Biochemist: The target is a sulfatase-modifying factor enzyme domain-containing protein.

Target sequence: MGLKKHMGQYFRPINLDKKEYVCPWEIGGVAKLWEWCANCYAGIFPFLMRKSNESGGGDIHKDYATAGRWAEDRIALVGDYDESNLWNIAENEYEDISEQLVKDYNDFIGDDGLKLTYKQK

Starting minibinder: MKETPKEKLLKLLDGQDDDMKELFKKYDLEILKNGFIIPKDVDADEQQRLFMVNMAFIAYLQAEEEEQ

All structures and outcomes here are computed predictions, untested by experiment.

What do the binder substitutions P39L, D45Y and M55L do?

Structural biologist: They score far below the start, which remains our reference. Loop residue P39 grazes the target and helical D45 has no steady partner, while M55 rests against target W36 and C37. Branched leucine may fit there poorly, but the variant cannot be placed reliably, and no substitution is isolated.

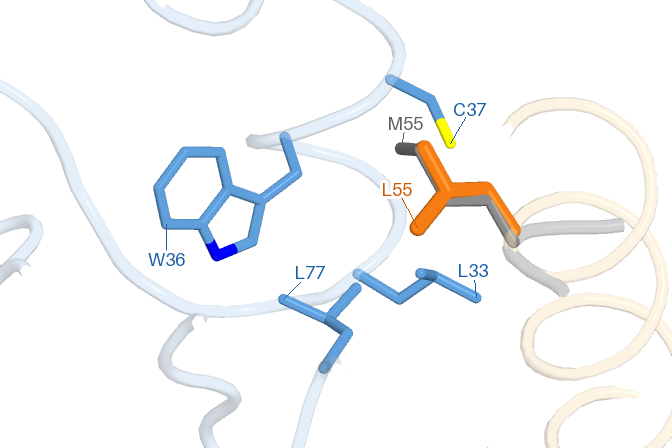
M55L overlaid on the reference pose near target W36 and C37, with the old side chain gray, the new orange and target residues blue. Only one of the repeated predictions is pictured each time, with dashes for its possible hydrogen bonds; the description keeps to bonds found in a majority of the models.

Biochemist: What about K40N, A44M and I58Y?

Structural biologist: By the model, binding is much less likely. Loop residue K40 forms salt bridges with target D17 and D73, which neutral asparagine cannot replace. In helix 3, A44 meets target K51, and I58 meets target F11, L33 and L77. Lost charge or added bulk could be responsible.

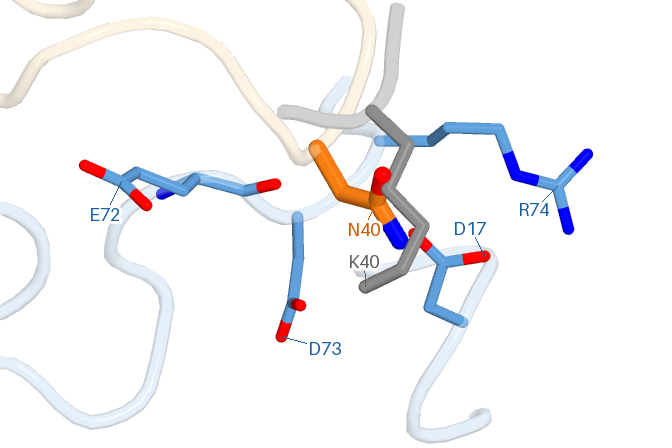
K40N overlaid near target D17, D73 and R74.

Biochemist: And N34H, D43E and I58M?

Structural biologist: This step scores above the reference and replaces it. Where N34 only brushes the surface, H34 hydrogen-bonds to target Q9, lies against Y81 and D82, and makes backbone bonds to G79 and D82. Binder F36 also gains backbone pairing with target L77. E43 and M58 make only glancing contacts, so better anchoring around 34 is plausible, though unproven.

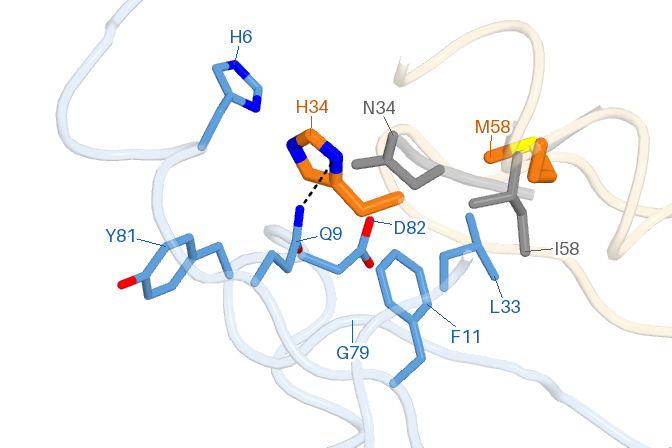
N34H and I58M with target Q9, L33, Y81 and D82.

Biochemist: How does I37V fare, in the binder's second strand?

Structural biologist: It scores below the reference. Both side chains reach target L16, but binder H34 loses its backbone bonds to target G79 and D82. Despite some packing gained elsewhere, trimming this side chain may loosen the nearby loop.

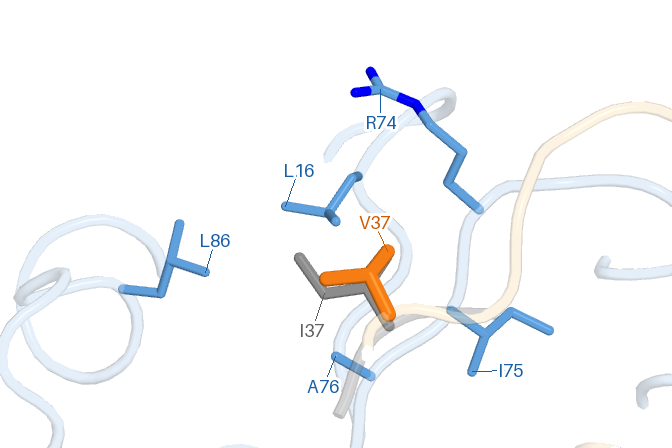
I37V beside target L16 and A76.

Biochemist: What does M55Y do in helix 3?

Structural biologist: It drops the design far below the reference. Methionine nestles among target W36, C37, F45 and L77, whereas the tyrosine variant finds no convincing placement. This hydrophobic pocket probably suits a flexible chain better than a rigid ring with a polar tip.

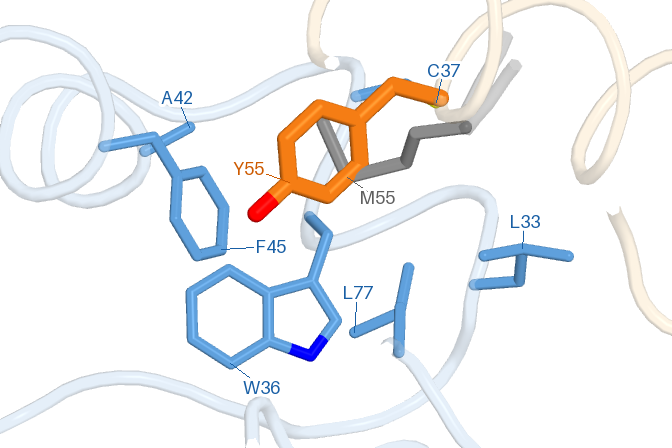
M55Y overlaid among target W36, C37, F45 and L77.

Biochemist: How about G35S, F36Y and A59S?

Structural biologist: Predicted binding becomes much less likely, with no dependable pose. G35 makes little contact, but F36 lies against target L77 and A59 against target L33. Adding hydroxyls beside those leucines may be costly.

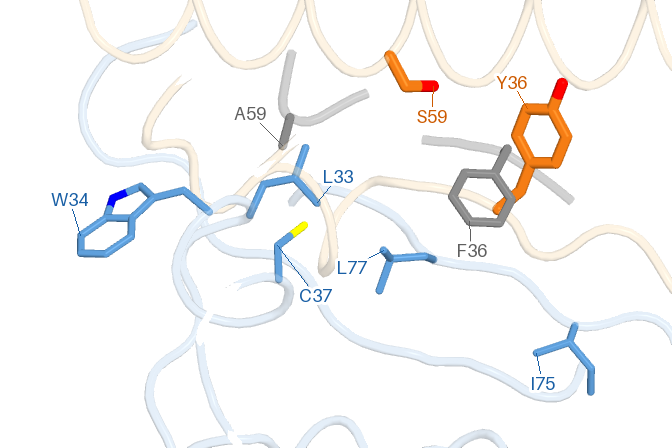
F36Y and A59S overlaid near target L77 and L33.

Biochemist: And E65R, near the end of helix 3?

Structural biologist: That scores far below the reference. It reverses a charge, but E65 has no steady target partner and the variant's placement is uncertain, so the contacts don't explain it.

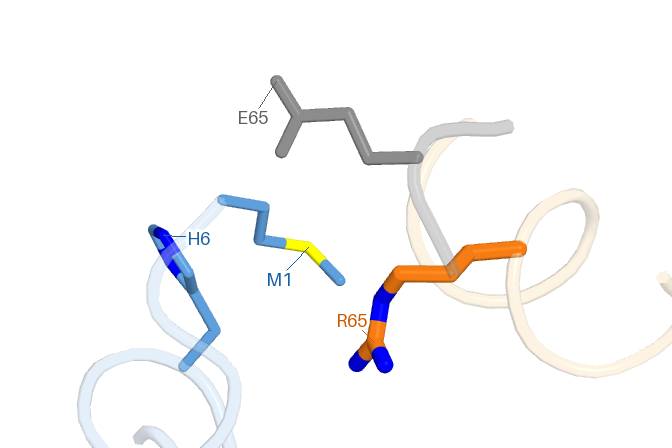
E65R overlaid near target M1 and H6.

Biochemist: What comes of G35S, I37T and Q48L?

Structural biologist: The model finds this design more likely to bind, and it becomes the reference. In the strand, S35 gains packing against target V78 and a hydrogen bond to D82, although the preceding loop loses backbone bonds to D82. Position 37 trades target L16 for A76. Helical position 48 shifts from target P46 and M49 to F45 and P46, a nonpolar patch that should suit leucine. Any of these could contribute.

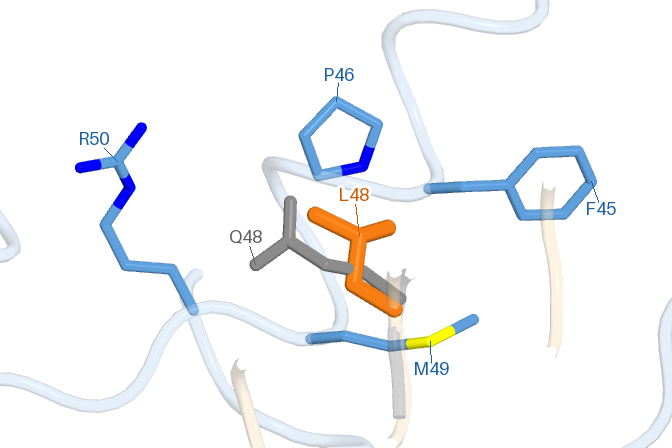
Q48L beside target F45, P46 and M49.

Biochemist: What about K40R, Q47M and A59G?

Structural biologist: They land far below the new reference, without a trustworthy pose. Helical Q47 hydrogen-bonds to the backbone of target W70, E72 and D73, which methionine's side chain cannot reproduce. Glycine removes the methyl touching target L33, and arginine keeps K40's charge but may alter its salt bridges.

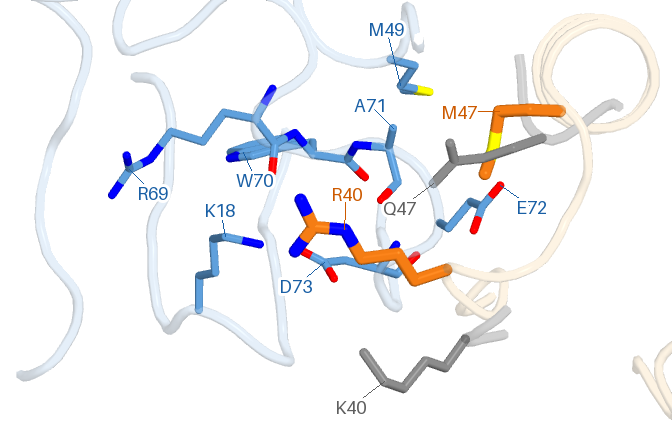
Q47M and K40R overlaid near target W70, E72 and D73.

Biochemist: And F36L, L48Y and F51L?

Structural biologist: Binding is predicted to be far less likely, and the pose is unresolved. From helix 3, F51 reaches target F45, M49, I75 and L77, while F36 also covers L77. Leucines may underfill this patch, and tyrosine may crowd target F45 and P46.

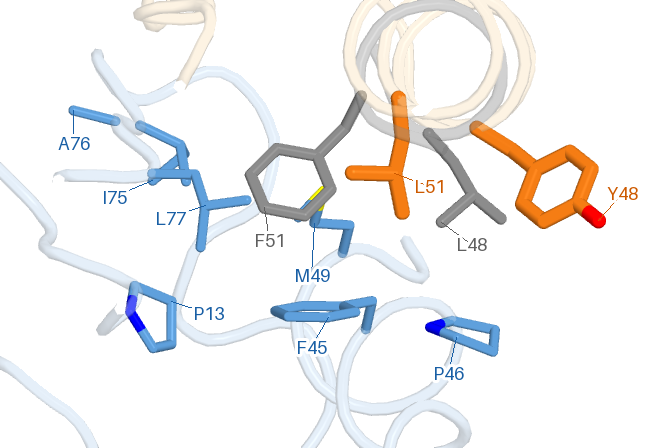
F51L and L48Y overlaid among target F45, P46, M49 and I75.

Biochemist: What if F36L comes with I38L and F51H?

Structural biologist: That also scores far below the reference, with no reliable placement. Strand residue I38 pairs with target I75 through its backbone, which leucine could in principle preserve. I suspect the polar histidine in F51's hydrophobic site, or the lost ring at 36.

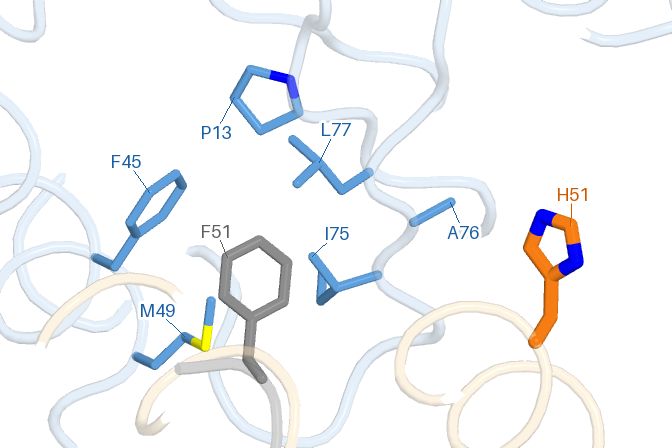
F51H overlaid among target F45, M49, I75 and L77.

Biochemist: How do H34Y, S35G and M58Q fare?

Structural biologist: Far below the reference, and the model cannot settle on a pose. They replace the side chains that hydrogen-bond to target Q9 and D82, and put a polar amide where M58 meets target F11 and L33. Each could hurt.

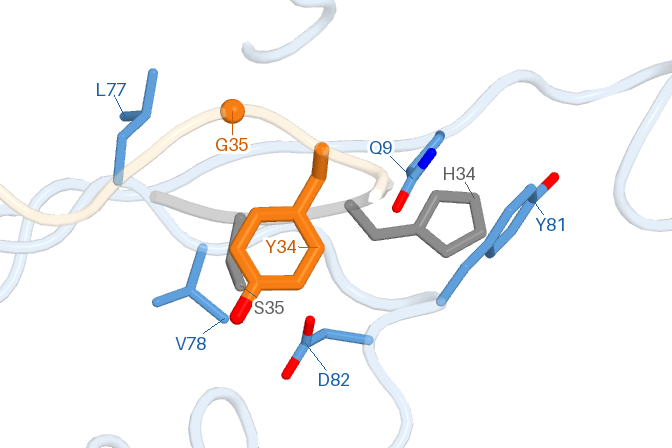
H34Y and S35G overlaid near target Q9, Y81 and D82.

Biochemist: What about A44S, Q47L and A56P, all in helix 3?

Structural biologist: This step scores below the reference. L47 keeps contact with target M49 and A71 and adds I75, but loses glutamine's hydrogen bonds. S44 only skims target K51, where alanine sits snugly. P56 contacts target C37 more fully than alanine does, yet proline can strain a helix. The added packing apparently fails to compensate.

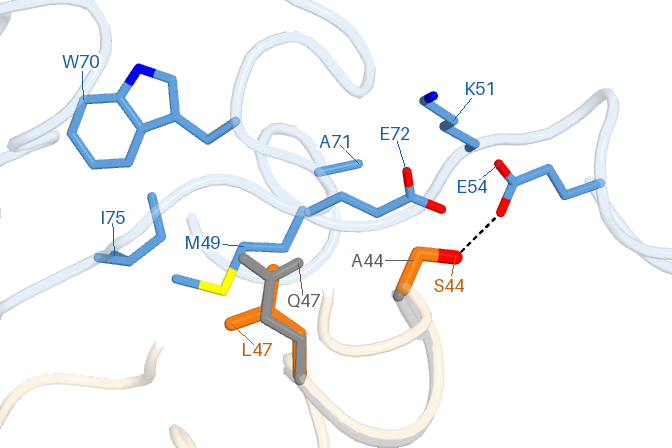
Q47L and A44S with target M49, K51, A71 and I75.

Biochemist: And F36L, D41E and F51Q?

Structural biologist: By the model, that design is much less likely to bind and has no clear pose. Loop residue D41 bonds to target E72 through its backbone, as glutamate also could. Losing the aromatic packing around target L77 seems likelier to matter, though 36 and 51 again change together.

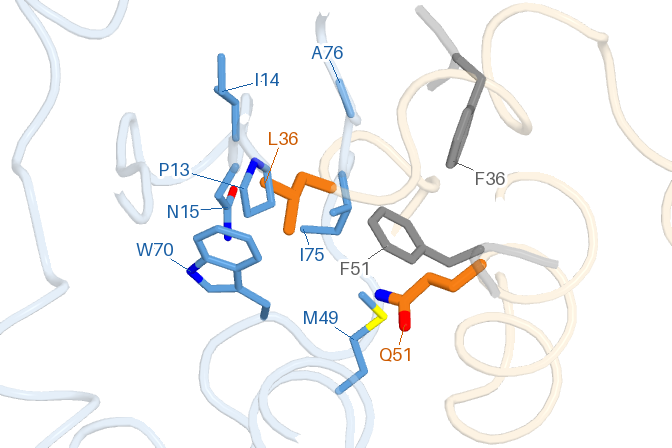
F51Q and F36L overlaid near target M49 and I75.

Biochemist: What does D17P do, in a binder loop?

Structural biologist: It scores above the reference and is carried forward. Neither residue steadily touches the target, so contacts offer no explanation. Proline might stiffen the loop, but that is conjecture.

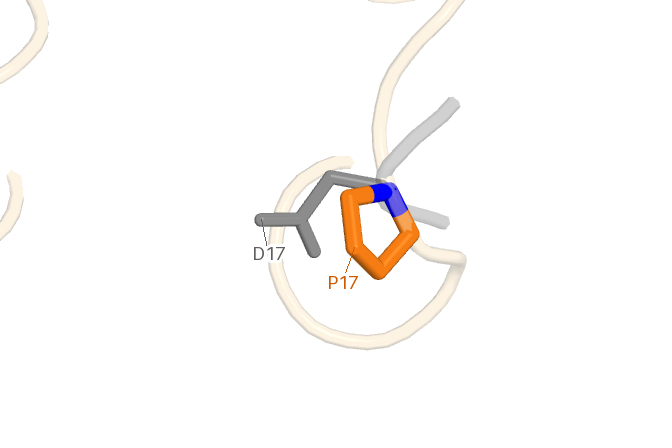
D17P, with no target residue close enough to draw.

Biochemist: How about P39Q, K40Q and A59V?

Structural biologist: They fall far below this reference, leaving the placement uncertain. As in the second step, the charge pairing with target D17 and D73 is removed. Replacing proline may also relax the loop, and valine may crowd target L33.

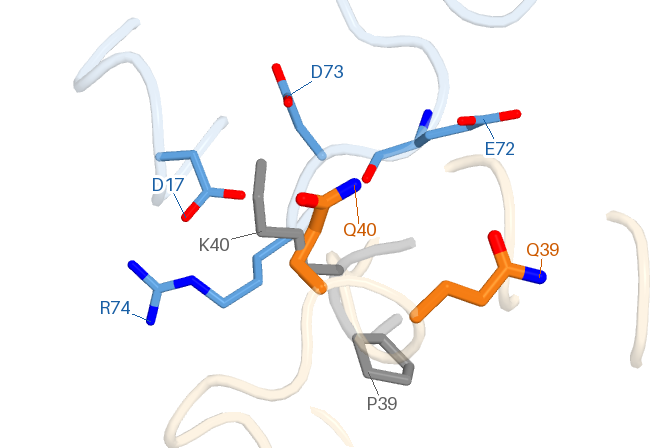
K40Q and P39Q overlaid near target D17, D73 and R74.

Biochemist: And M52H, in helix 3?

Structural biologist: Modelled binding becomes far less likely. M52 leans against target F45, and the histidine variant has no credible pose. A polar ring is probably a poor replacement for that pliable, nonpolar contact.

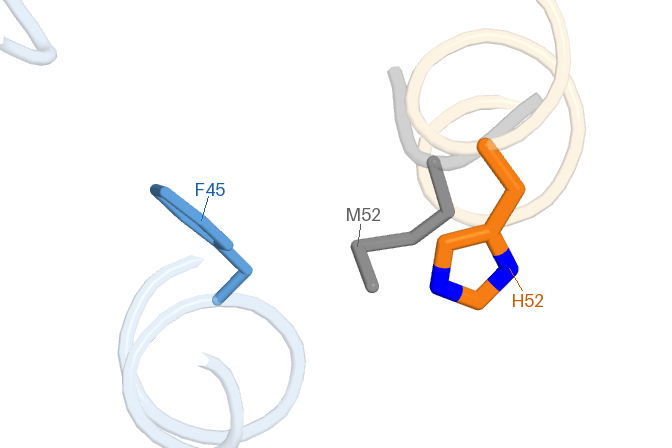
M52H overlaid beside target F45.

Biochemist: Which design is best overall?

Structural biologist: The one carrying D17P, N34H, G35S, I37T, D43E, Q48L and I58M. It scores far above the start, with a confidently predicted interface.

Final sequence: MKETPKEKLLKLLDGQPDDMKELFKKYDLEILKHSFTIPKDVEADEQLRLFMVNMAFMAYLQAEEEEQ

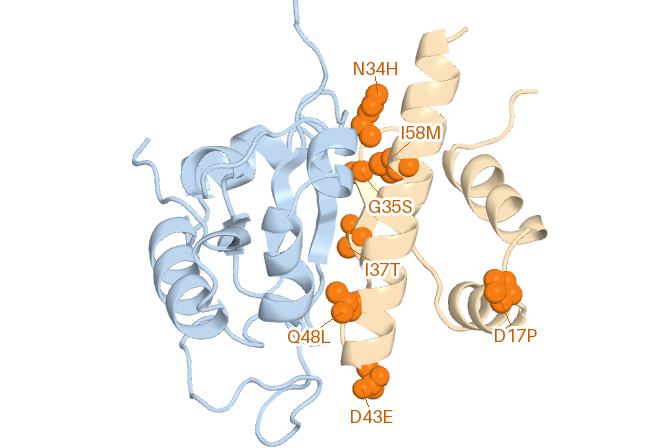
The final complex, with the target pale blue, the binder pale orange and side chains that differ from the start as orange spheres.

Biochemist: So what does this target want from a binder?

Structural biologist: The predictions favor a strand and flanking loops that pair backbones with target G79, L77, I75 and E72, through binder positions 34, 36, 38 and 41. Alongside, they favor nonpolar side chains: phenylalanine at 36 and 51, leucine at 48, methionine at 52 and 55, and a small alanine at 59. The preferred polar anchors are H34 and S35 for target Q9 and D82, K40 for target D17 and D73, and Q47 for the target backbone.

The clearest things to avoid are tyrosine at 55, histidine at 52, arginine at 65 and, less severely, valine at 37. Removing the rings at 36 and 51, the charge at 40 or the amide at 47 also looks unfavorable, although that evidence comes only from combined substitutions.